Mutations in an antibody Fv modelled against a DUF551 domain-containing protein

The surface covered by the binder spans several β-strands, their adjoining loops and a helical stretch of a DUF551 domain-containing protein from Lachnospiraceae. It mixes aromatic side chains with charged ones.

Target sequence: MDVKKTKVESLDIIVTMMEDKPYYRIKYKEIGSDHFCIGYSSYRLDYVLEWKKQYFELVESEAGAGWGWIPCSERLPENAMNVIAQFSDGTVTELRYAGNGIFEGIYEYSTRVIIAWMPLPEPYEGE

Starting Fv: VH: QVQLVQSGAEMKKPGASVKVSCKASGYTFTYREIHWVRQAPGQGLEWMGWIDLDDGDTNYAQKFQDWVTMTRDTSINTAYMELRLRSDDTAVYYCARDLGPTPGDQNVDWGQGTLVTVSS VL: DIQMTQSPSFLSASVGDRVTITCRASQGIYNLLAWYQQKPGKAPKLLIYAAKRLQRGVPSRFGGSGSGTEFTLTISSLQPEDFATYYCQQGFLMAGTFGPGTKVEIK

A model of the two together, with the target as the first chain:
Amino acid sequence: MDVKKTKVESLDIIVTMMEDKPYYRIKYKEIGSDHFCIGYSSYRLDYVLEWKKQYFELVESEAGAGWGWIPCSERLPENAMNVIAQFSDGTVTELRYAGNGIFEGIYEYSTRVIIAWMPLPEPYEGE
Amino acid sequence: QVQLVQSGAEMKKPGASVKVSCKASGYTFTYREIHWVRQAPGQGLEWMGWIDLDDGDTNYAQKFQDWVTMTRDTSINTAYMELRLRSDDTAVYYCARDLGPTPGDQNVDWGQGTLVTVSS
Amino acid sequence: DIQMTQSPSFLSASVGDRVTITCRASQGIYNLLAWYQQKPGKAPKLLIYAAKRLQRGVPSRFGGSGSGTEFTLTISSLQPEDFATYYCQQGFLMAGTFGPGTKVEIK
Repeated sequence: MDVKKTKVESLDIIVTMMEDKPYYRIKYKEIGSDHFCIGYSSYRLDYVLEWKKQYFELVESEAGAGWGWIPCSERLPENAMNVIAQFSDGTVTELRYAGNGIFEGIYEYSTRVIIAWMPLPEPYEGE
Repeated sequence: QVQLVQSGAEMKKPGASVKVSCKASGYTFTYREIHWVRQAPGQGLEWMGWIDLDDGDTNYAQKFQDWVTMTRDTSINTAYMELRLRSDDTAVYYCARDLGPTPGDQNVDWGQGTLVTVSS
Repeated sequence: DIQMTQSPSFLSASVGDRVTITCRASQGIYNLLAWYQQKPGKAPKLLIYAAKRLQRGVPSRFGGSGSGTEFTLTISSLQPEDFATYYCQQGFLMAGTFGPGTKVEIK
């Protein structure tokens, strides 16, 4: 049977002790999900490992791989925060995201004008 | 296709034991746990425990820990549940393959049930 | 031990009604919840596994939702063959812990 793999952003094997016997479980989070799920489980770790290999694909975060522009059409910041924002004309500057699709600078800007954003970079730690 | 066929109805007295069989066909017997679930007349479902068919390990519900023994015979693809009976143990006893809500367990199959009647 | 409750215990409904049954666990069980349908004299039939995944061969009018501690089975348009008792089952600590059941009867 050709089984399509579930794409996940988190994929682990966890252990629940059932009496004094370890019970192995796949714990995963689908891409974009707000909650964890439990997948295949067994007292046999080799079964769980084989199932994990056959049915799941862990997808690395693009944000962790370098400059990670996030299109506003895909998602907005979860909380109010300062961000690096790109205007539709290509201009890039720091703005404050105020919630509800509003970015604050000299004026208030909507996602019609702000097309992408990313978190501020970590502070420089070199000399 | 998977089938679980249980042994026939039993009439017993308190203090006797009953051994219910569950013969599996249509899959590799040793890859699956067999669960035992009972249902008293007019009552809900009560999980009793399971047996790992590969190594014979068991996990019993606490209520049954001193009263039930689950075994298997892989040479004839059969699981057994033996229970030392009390007067309130009248029920239909079911075996079930891979019982559980986990993804990958969507092939749950039940036996037809075995009525065990305990009367004094 | 995980305590499972269901509400309502009984419900009277007509063909075509939308029916909602709730199951609650005493602690978080992730998505490890199944729903079963049982008719008198028959073994239970799996309807929903992993909280919301429909078992093969089960009509699309059945749906499951929820995670953690609260779960719901919905029948969008009740059919004559849907009058039965419905059980939830958690699979987090010991597979086979069932709720007390919800009987769906003809109004």

All structures and binding effects were predicted by computer, and none was measured. Residues are numbered sequentially along each chain, rather than by an antibody scheme. Binder residues are marked VH or VL, and all others belong to the target. Each step mutated the parent sequence, the best design up to that point. The starting Fv could not be placed reliably on the target.

In the first step, making VL Tyr30Thr and VL Asn31Ser lowered predicted binding. Both shortened side chains in CDR-L1. Neither version had a dependable binding mode, so contacts could not explain the decline, and the starting sequence was kept.

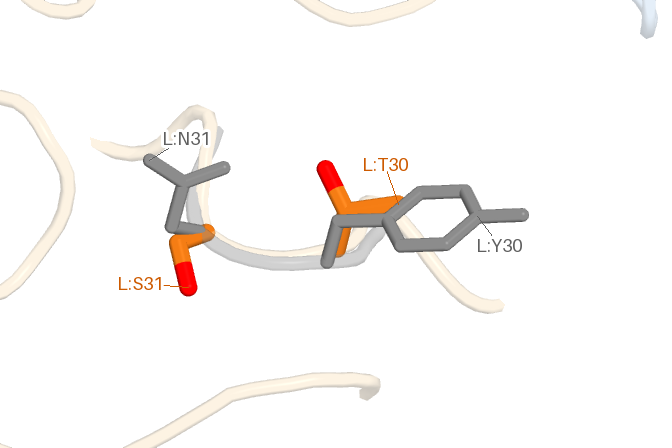
VL Tyr30Thr and VL Asn31Ser, with no target residue close enough to draw; in all close-ups, old side chains are gray, new ones orange and target residues blue. These views use one predicted model apiece and draw its polar contacts as dashes; the text counts only contacts that most of the models share.

Against the parent sequence, the variant with VH Glu33Ile and VL Asn31Ile lost on predicted affinity. It replaced polar groups in CDR-H1 and CDR-L1 with branched hydrocarbon. Its placement remained uncertain, leaving the cause unknown, and it was dropped.

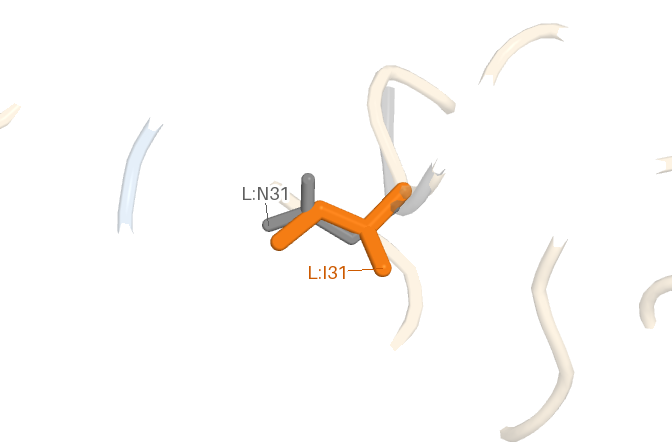
VL Asn31Ile, with no target residue near enough to be shown.

The predicted affinity conferred by VH Tyr31Thr and VL Phe92Leu trailed that of the parent sequence. Aromatic rings were removed from CDR-H1 and CDR-L3, but no trustworthy pose showed what either had touched. Neither mutation was kept.

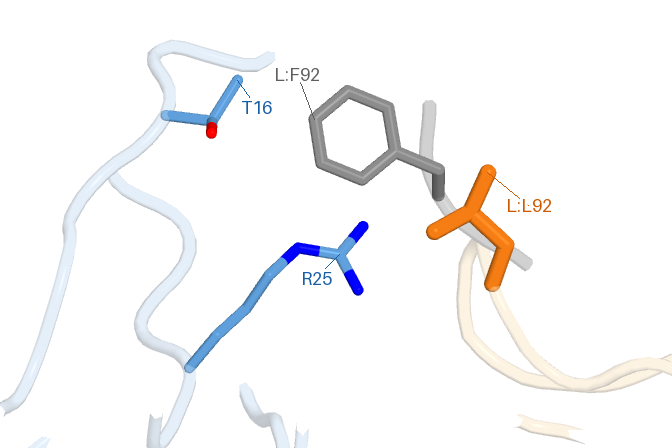
VL Phe92Leu with target Thr16 and Arg25.

When VH Glu33Ile was paired with VH Pro103Met, predicted binding stayed about the same. Swapping a rigid CDR-H3 proline for flexible methionine, along with removing the CDR-H1 charge, still gave no settled pose. The parent sequence stood.

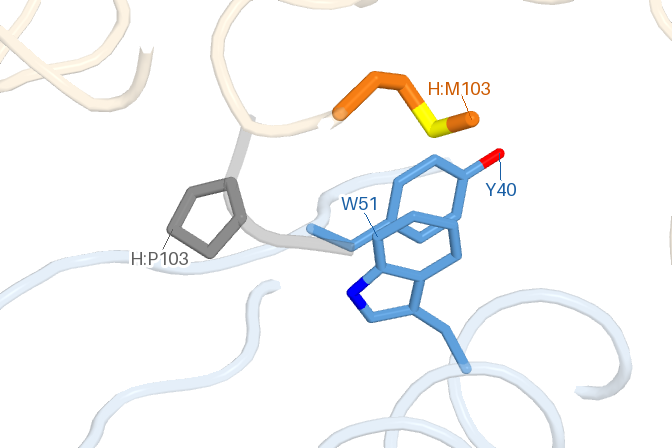
VH Pro103Met with target Tyr40 and Trp51.

The variant combining VH Gly100Pro and VL Met94Pro beat the parent sequence on predicted affinity. The Fv now took up a defined position, with VL Pro94 in CDR-L3 resting against Met18, Tyr23 and Tyr43. VH Pro100 in CDR-H3 made no consistent contact. Proline restricts the backbone and sits well against aromatic rings, so loop stiffening and nonpolar packing may both have helped, although the mutations were not tested separately. Both were carried forward.

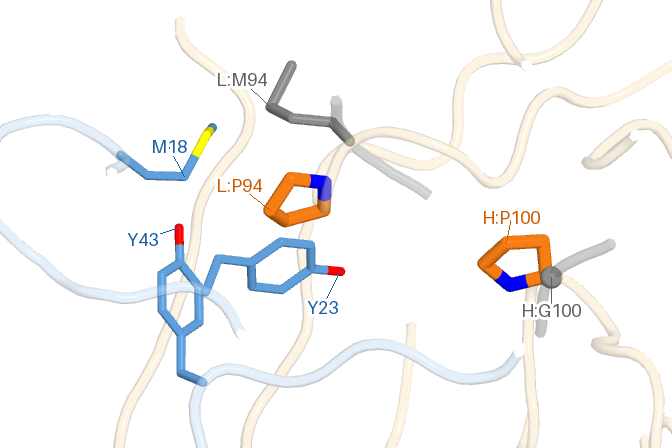
VL Met94Pro and VH Gly100Pro with target Met18, Tyr23 and Tyr43.

With VH Thr102Asp and VL Pro94Arg, computed affinity fell short of that of the parent sequence. VH Thr102 in CDR-H3 had lain against Gly39 and Tyr40, and VL Pro94 against its methionine and tyrosine patch. The variant had no reliable pose, perhaps because charges suited these largely nonpolar contacts poorly, and was discarded.

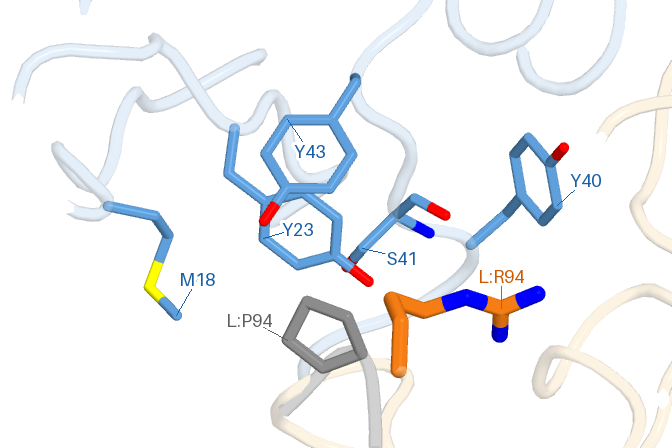
VL Pro94Arg with target Met18, Tyr23, Tyr40, Ser41 and Tyr43.

Introducing VL Leu32Gln and VL Phe92Tyr raised predicted binding. VL Leu32 in CDR-L1 had simply leaned on Ile38; glutamine kept that contact and added a hydrogen bond to the Ile38 backbone. VL Tyr92, like the phenylalanine, packed against Arg25 and hydrogen-bonded to it through its own backbone. Elsewhere, VH Arg32 came against Trp51. The added hydrogen bond was a plausible, though not isolated, source of the gain. This variant became the parent sequence.

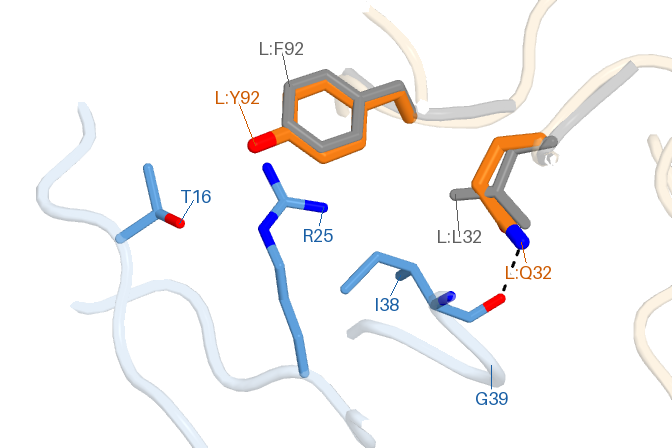
VL Phe92Tyr and VL Leu32Gln with target Thr16, Arg25, Ile38 and Gly39.

Compared with the parent sequence, the VH Asp52Glu and VL Pro94His variant lost heavily on predicted affinity. VH Asp52 in CDR-H2 had formed a salt bridge with Arg44, and had both packed against and hydrogen-bonded to Tyr47. With this acid lengthened and the compact VL proline replaced by a larger, polar ring, the pose became uncertain, as it had with arginine at VL 94. The pair was rejected.

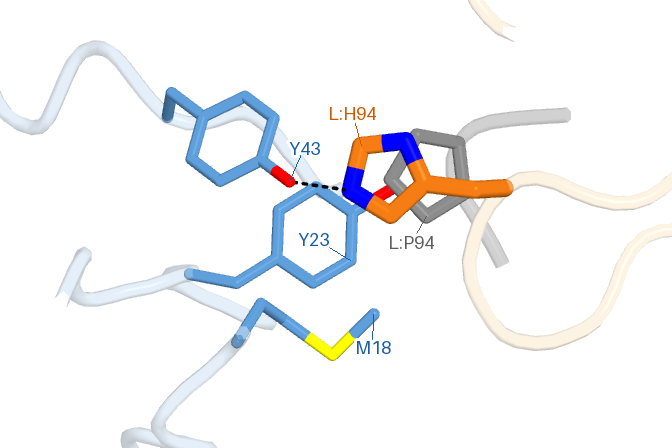
VL Pro94His with target Met18, Tyr23 and Tyr43.

The affinity predicted for VH Arg32Phe with VH Asp54Trp lay below that of the parent sequence. VH Arg32 in CDR-H1 had touched Trp51, whereas phenylalanine found no steady partner. In CDR-H2, tryptophan only grazed Arg44 and Tyr47 where VH Asp54 had made a salt bridge to Arg44, and the bridge from VH Asp52 also vanished. Aromatic bulk apparently could not replace charge pairing, and neither mutation was retained.

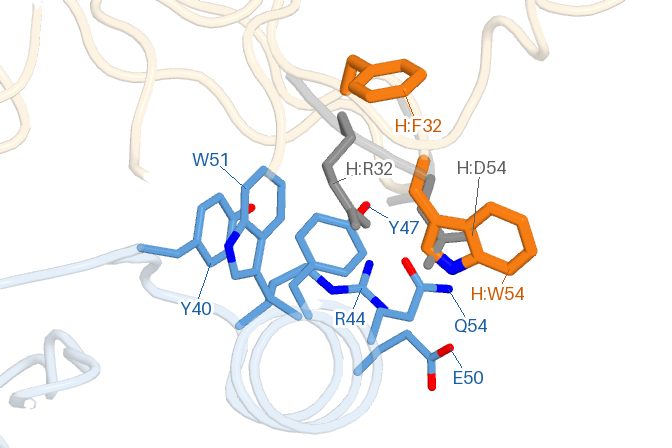
VH Asp54Trp and VH Arg32Phe with target Tyr40, Arg44, Tyr47, Glu50, Trp51 and Gln54.

On making VL Gln32Thr and VL Tyr92Gln, predicted binding went down. Threonine still touched Ile38 but lacked the hydrogen bond to its backbone, probably being too short. VL Gln92 hydrogen-bonded to Arg25, but the earlier packing and backbone-mediated bond were gone. Either loss could have mattered, and the parent sequence was kept.

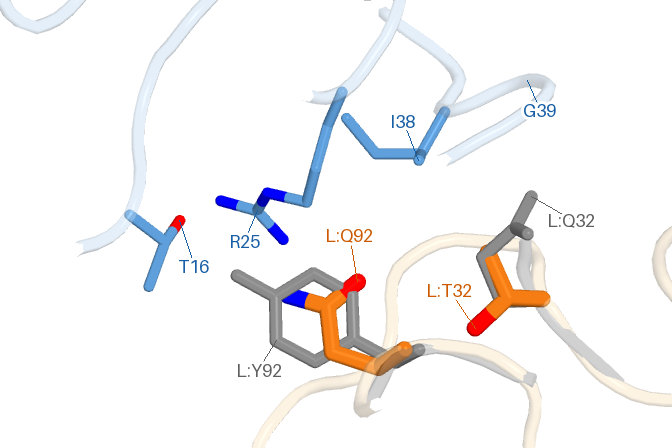
VL Tyr92Gln and VL Gln32Thr with target Thr16, Arg25, Ile38 and Gly39.

The variant carrying VH Tyr31Arg and VH Thr102Ile roughly tied with the parent sequence on predicted affinity. Arginine kept the tyrosine's contact with Glu50 and reached Tyr47, without forming a salt bridge. Isoleucine added Trp51 to the threonine's contacts with Gly39 and Tyr40. The extra packing brought no evident benefit, and the pair was not adopted.

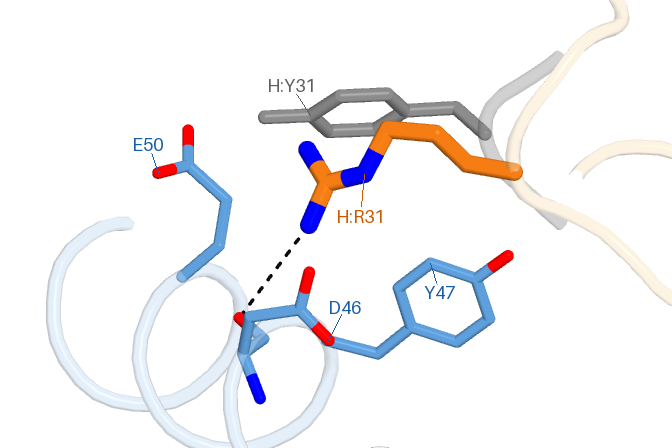
VH Tyr31Arg with target Asp46, Tyr47 and Glu50.

The predicted affinity conferred by VH Gly104Arg and VH Asp105Gly far exceeded that of the parent sequence. VH Gly104 in CDR-H3 had only brushed Tyr55. Arginine, with its long stem and hydrogen-donating tip, lay along Tyr40 and Ser42 and bonded to Tyr23 and the Ser41 backbone. VH Gly105 gave up the aspartate's contact with Trp51, possibly freeing the loop to rearrange. VH Arg32 moved from Trp51 to pack on Tyr47 and form a salt bridge with Glu50, while VH Pro100 met Trp51 and VH Thr102 left Gly39 and Tyr40. The gain could not be divided between the mutations, and both were carried forward.

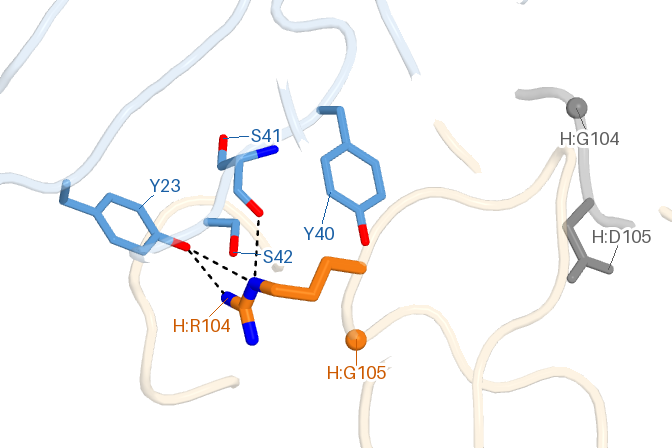
VH Gly104Arg and VH Asp105Gly with target Tyr23, Tyr40, Ser41 and Ser42.

With VH Pro100Tyr and VH Pro103Val in place, predicted binding dropped sharply. VH Pro100 had nestled against Trp51 and Tyr55, but tyrosine only skimmed Tyr40. Valine lost the faint contacts of VH Pro103 with Gly39, Tyr40 and Trp51, and VH Arg104 no longer lay on Tyr40. Removing both prolines may have loosened the shape of CDR-H3. The variant was set aside.

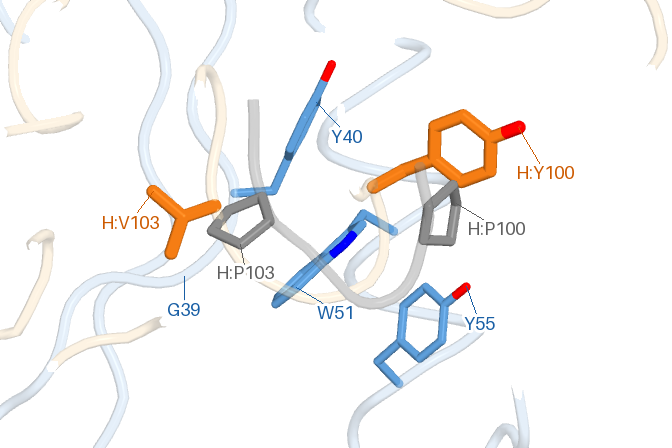
VH Pro100Tyr and VH Pro103Val with target Gly39, Tyr40, Trp51 and Tyr55.

Against the parent sequence, the VH Asp52Glu and VH Asp54Met variant came second on predicted affinity. Glutamate preserved the aspartate's interactions with Arg44 and Tyr47 and also packed on Arg44, hinting that VL Pro94His had been the greater problem in their earlier pairing. Methionine touched Arg44 but could not replace the salt bridge. The VH Arg32 bridge to Glu50 and the VH Arg104 bond to Ser41 were also lost. These missing polar links probably explained the decline, and the parent sequence remained.

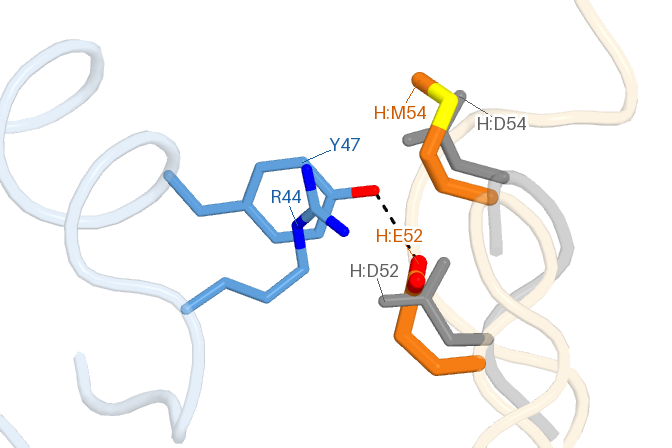
VH Asp52Glu and VH Asp54Met with target Arg44 and Tyr47.

The computed affinity given by VH Arg32Phe and VL Asn31Gln trailed that of the parent sequence by a wide margin. VH Arg32 had hydrogen-bonded to Tyr40, packed on Tyr47 and paired with Glu50; phenylalanine again made no lasting contact. VL Gln31 matched the asparagine, touching Cys37 and bonding to the Ile38 backbone. VL Gln32 gained a bond to the Gly39 backbone and VL Leu93 reached Met18, while VL Tyr92 left Ile38. Loss of the arginine was the likelier cause, and neither mutation was kept.

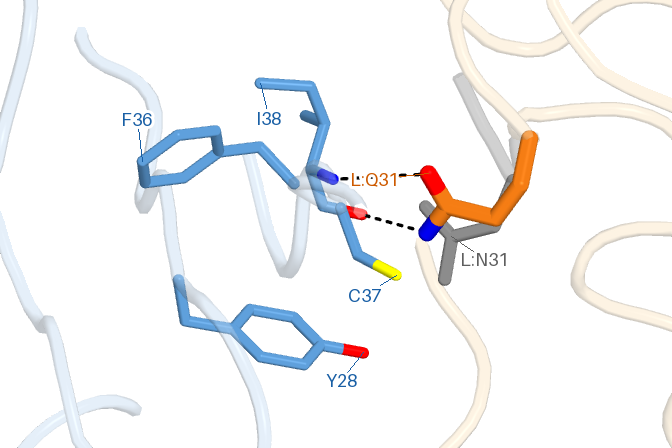
VL Asn31Gln with target Tyr28, Phe36, Cys37 and Ile38.

The best design overall carried VH Gly100Pro, Gly104Arg and Asp105Gly, with VL Leu32Gln, Phe92Tyr and Met94Pro. It had a confidently modelled interface and was predicted to bind far better than the starting Fv.

Final Fv: VH: QVQLVQSGAEMKKPGASVKVSCKASGYTFTYREIHWVRQAPGQGLEWMGWIDLDDGDTNYAQKFQDWVTMTRDTSINTAYMELRLRSDDTAVYYCARDLPPTPRGQNVDWGQGTLVTVSS VL: DIQMTQSPSFLSASVGDRVTITCRASQGIYNQLAWYQQKPGKAPKLLIYAAKRLQRGVPSRFGGSGSGTEFTLTISSLQPEDFATYYCQQGYLPAGTFGPGTKVEIK

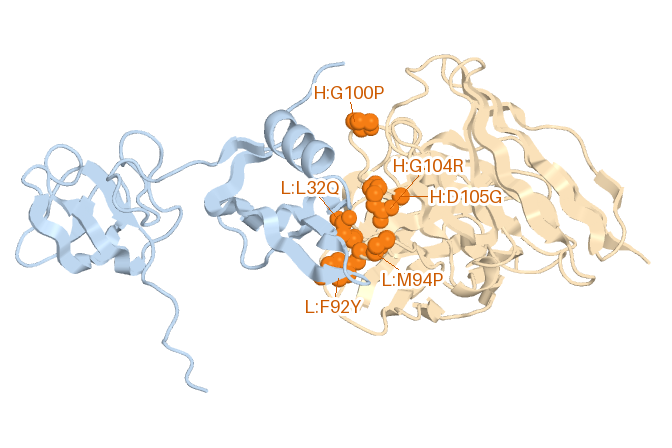
The whole final complex, with the target pale blue, the binder pale orange and side chains that differ from the start as orange spheres.

Although all mutations were tested in pairs, the predictions favored a recognizable pattern. Target Arg44 was best met by acids, at VH 52, 54 and 55, and Glu50 by arginine at VH 32. Arginine at VH 104 suited Tyr23 and the Tyr40 to Ser42 stretch, with glycine beside it at VH 105. Prolines at VL 94 and VH 100 fitted the Met18, Tyr23 and Tyr43 patch and the Trp51 and Tyr55 patch, respectively. The Ile38 backbone was served by amides at VL 31 and 32, and Arg25 by an aromatic ring at VL 92. Contacts from VH Trp50 to Tyr43, VH Asp57 to Lys21, VL Arg53 to Glu30 and VL Tyr30 to Phe36 and Ile38 completed the interface, though their individual worth was not established. The predictions argued against hydrophobic replacements at VH 32 and 54, large polar residues at VL 94, shortening VL Gln32 while removing the VL 92 ring, and replacing the VH 100 and 103 prolines together.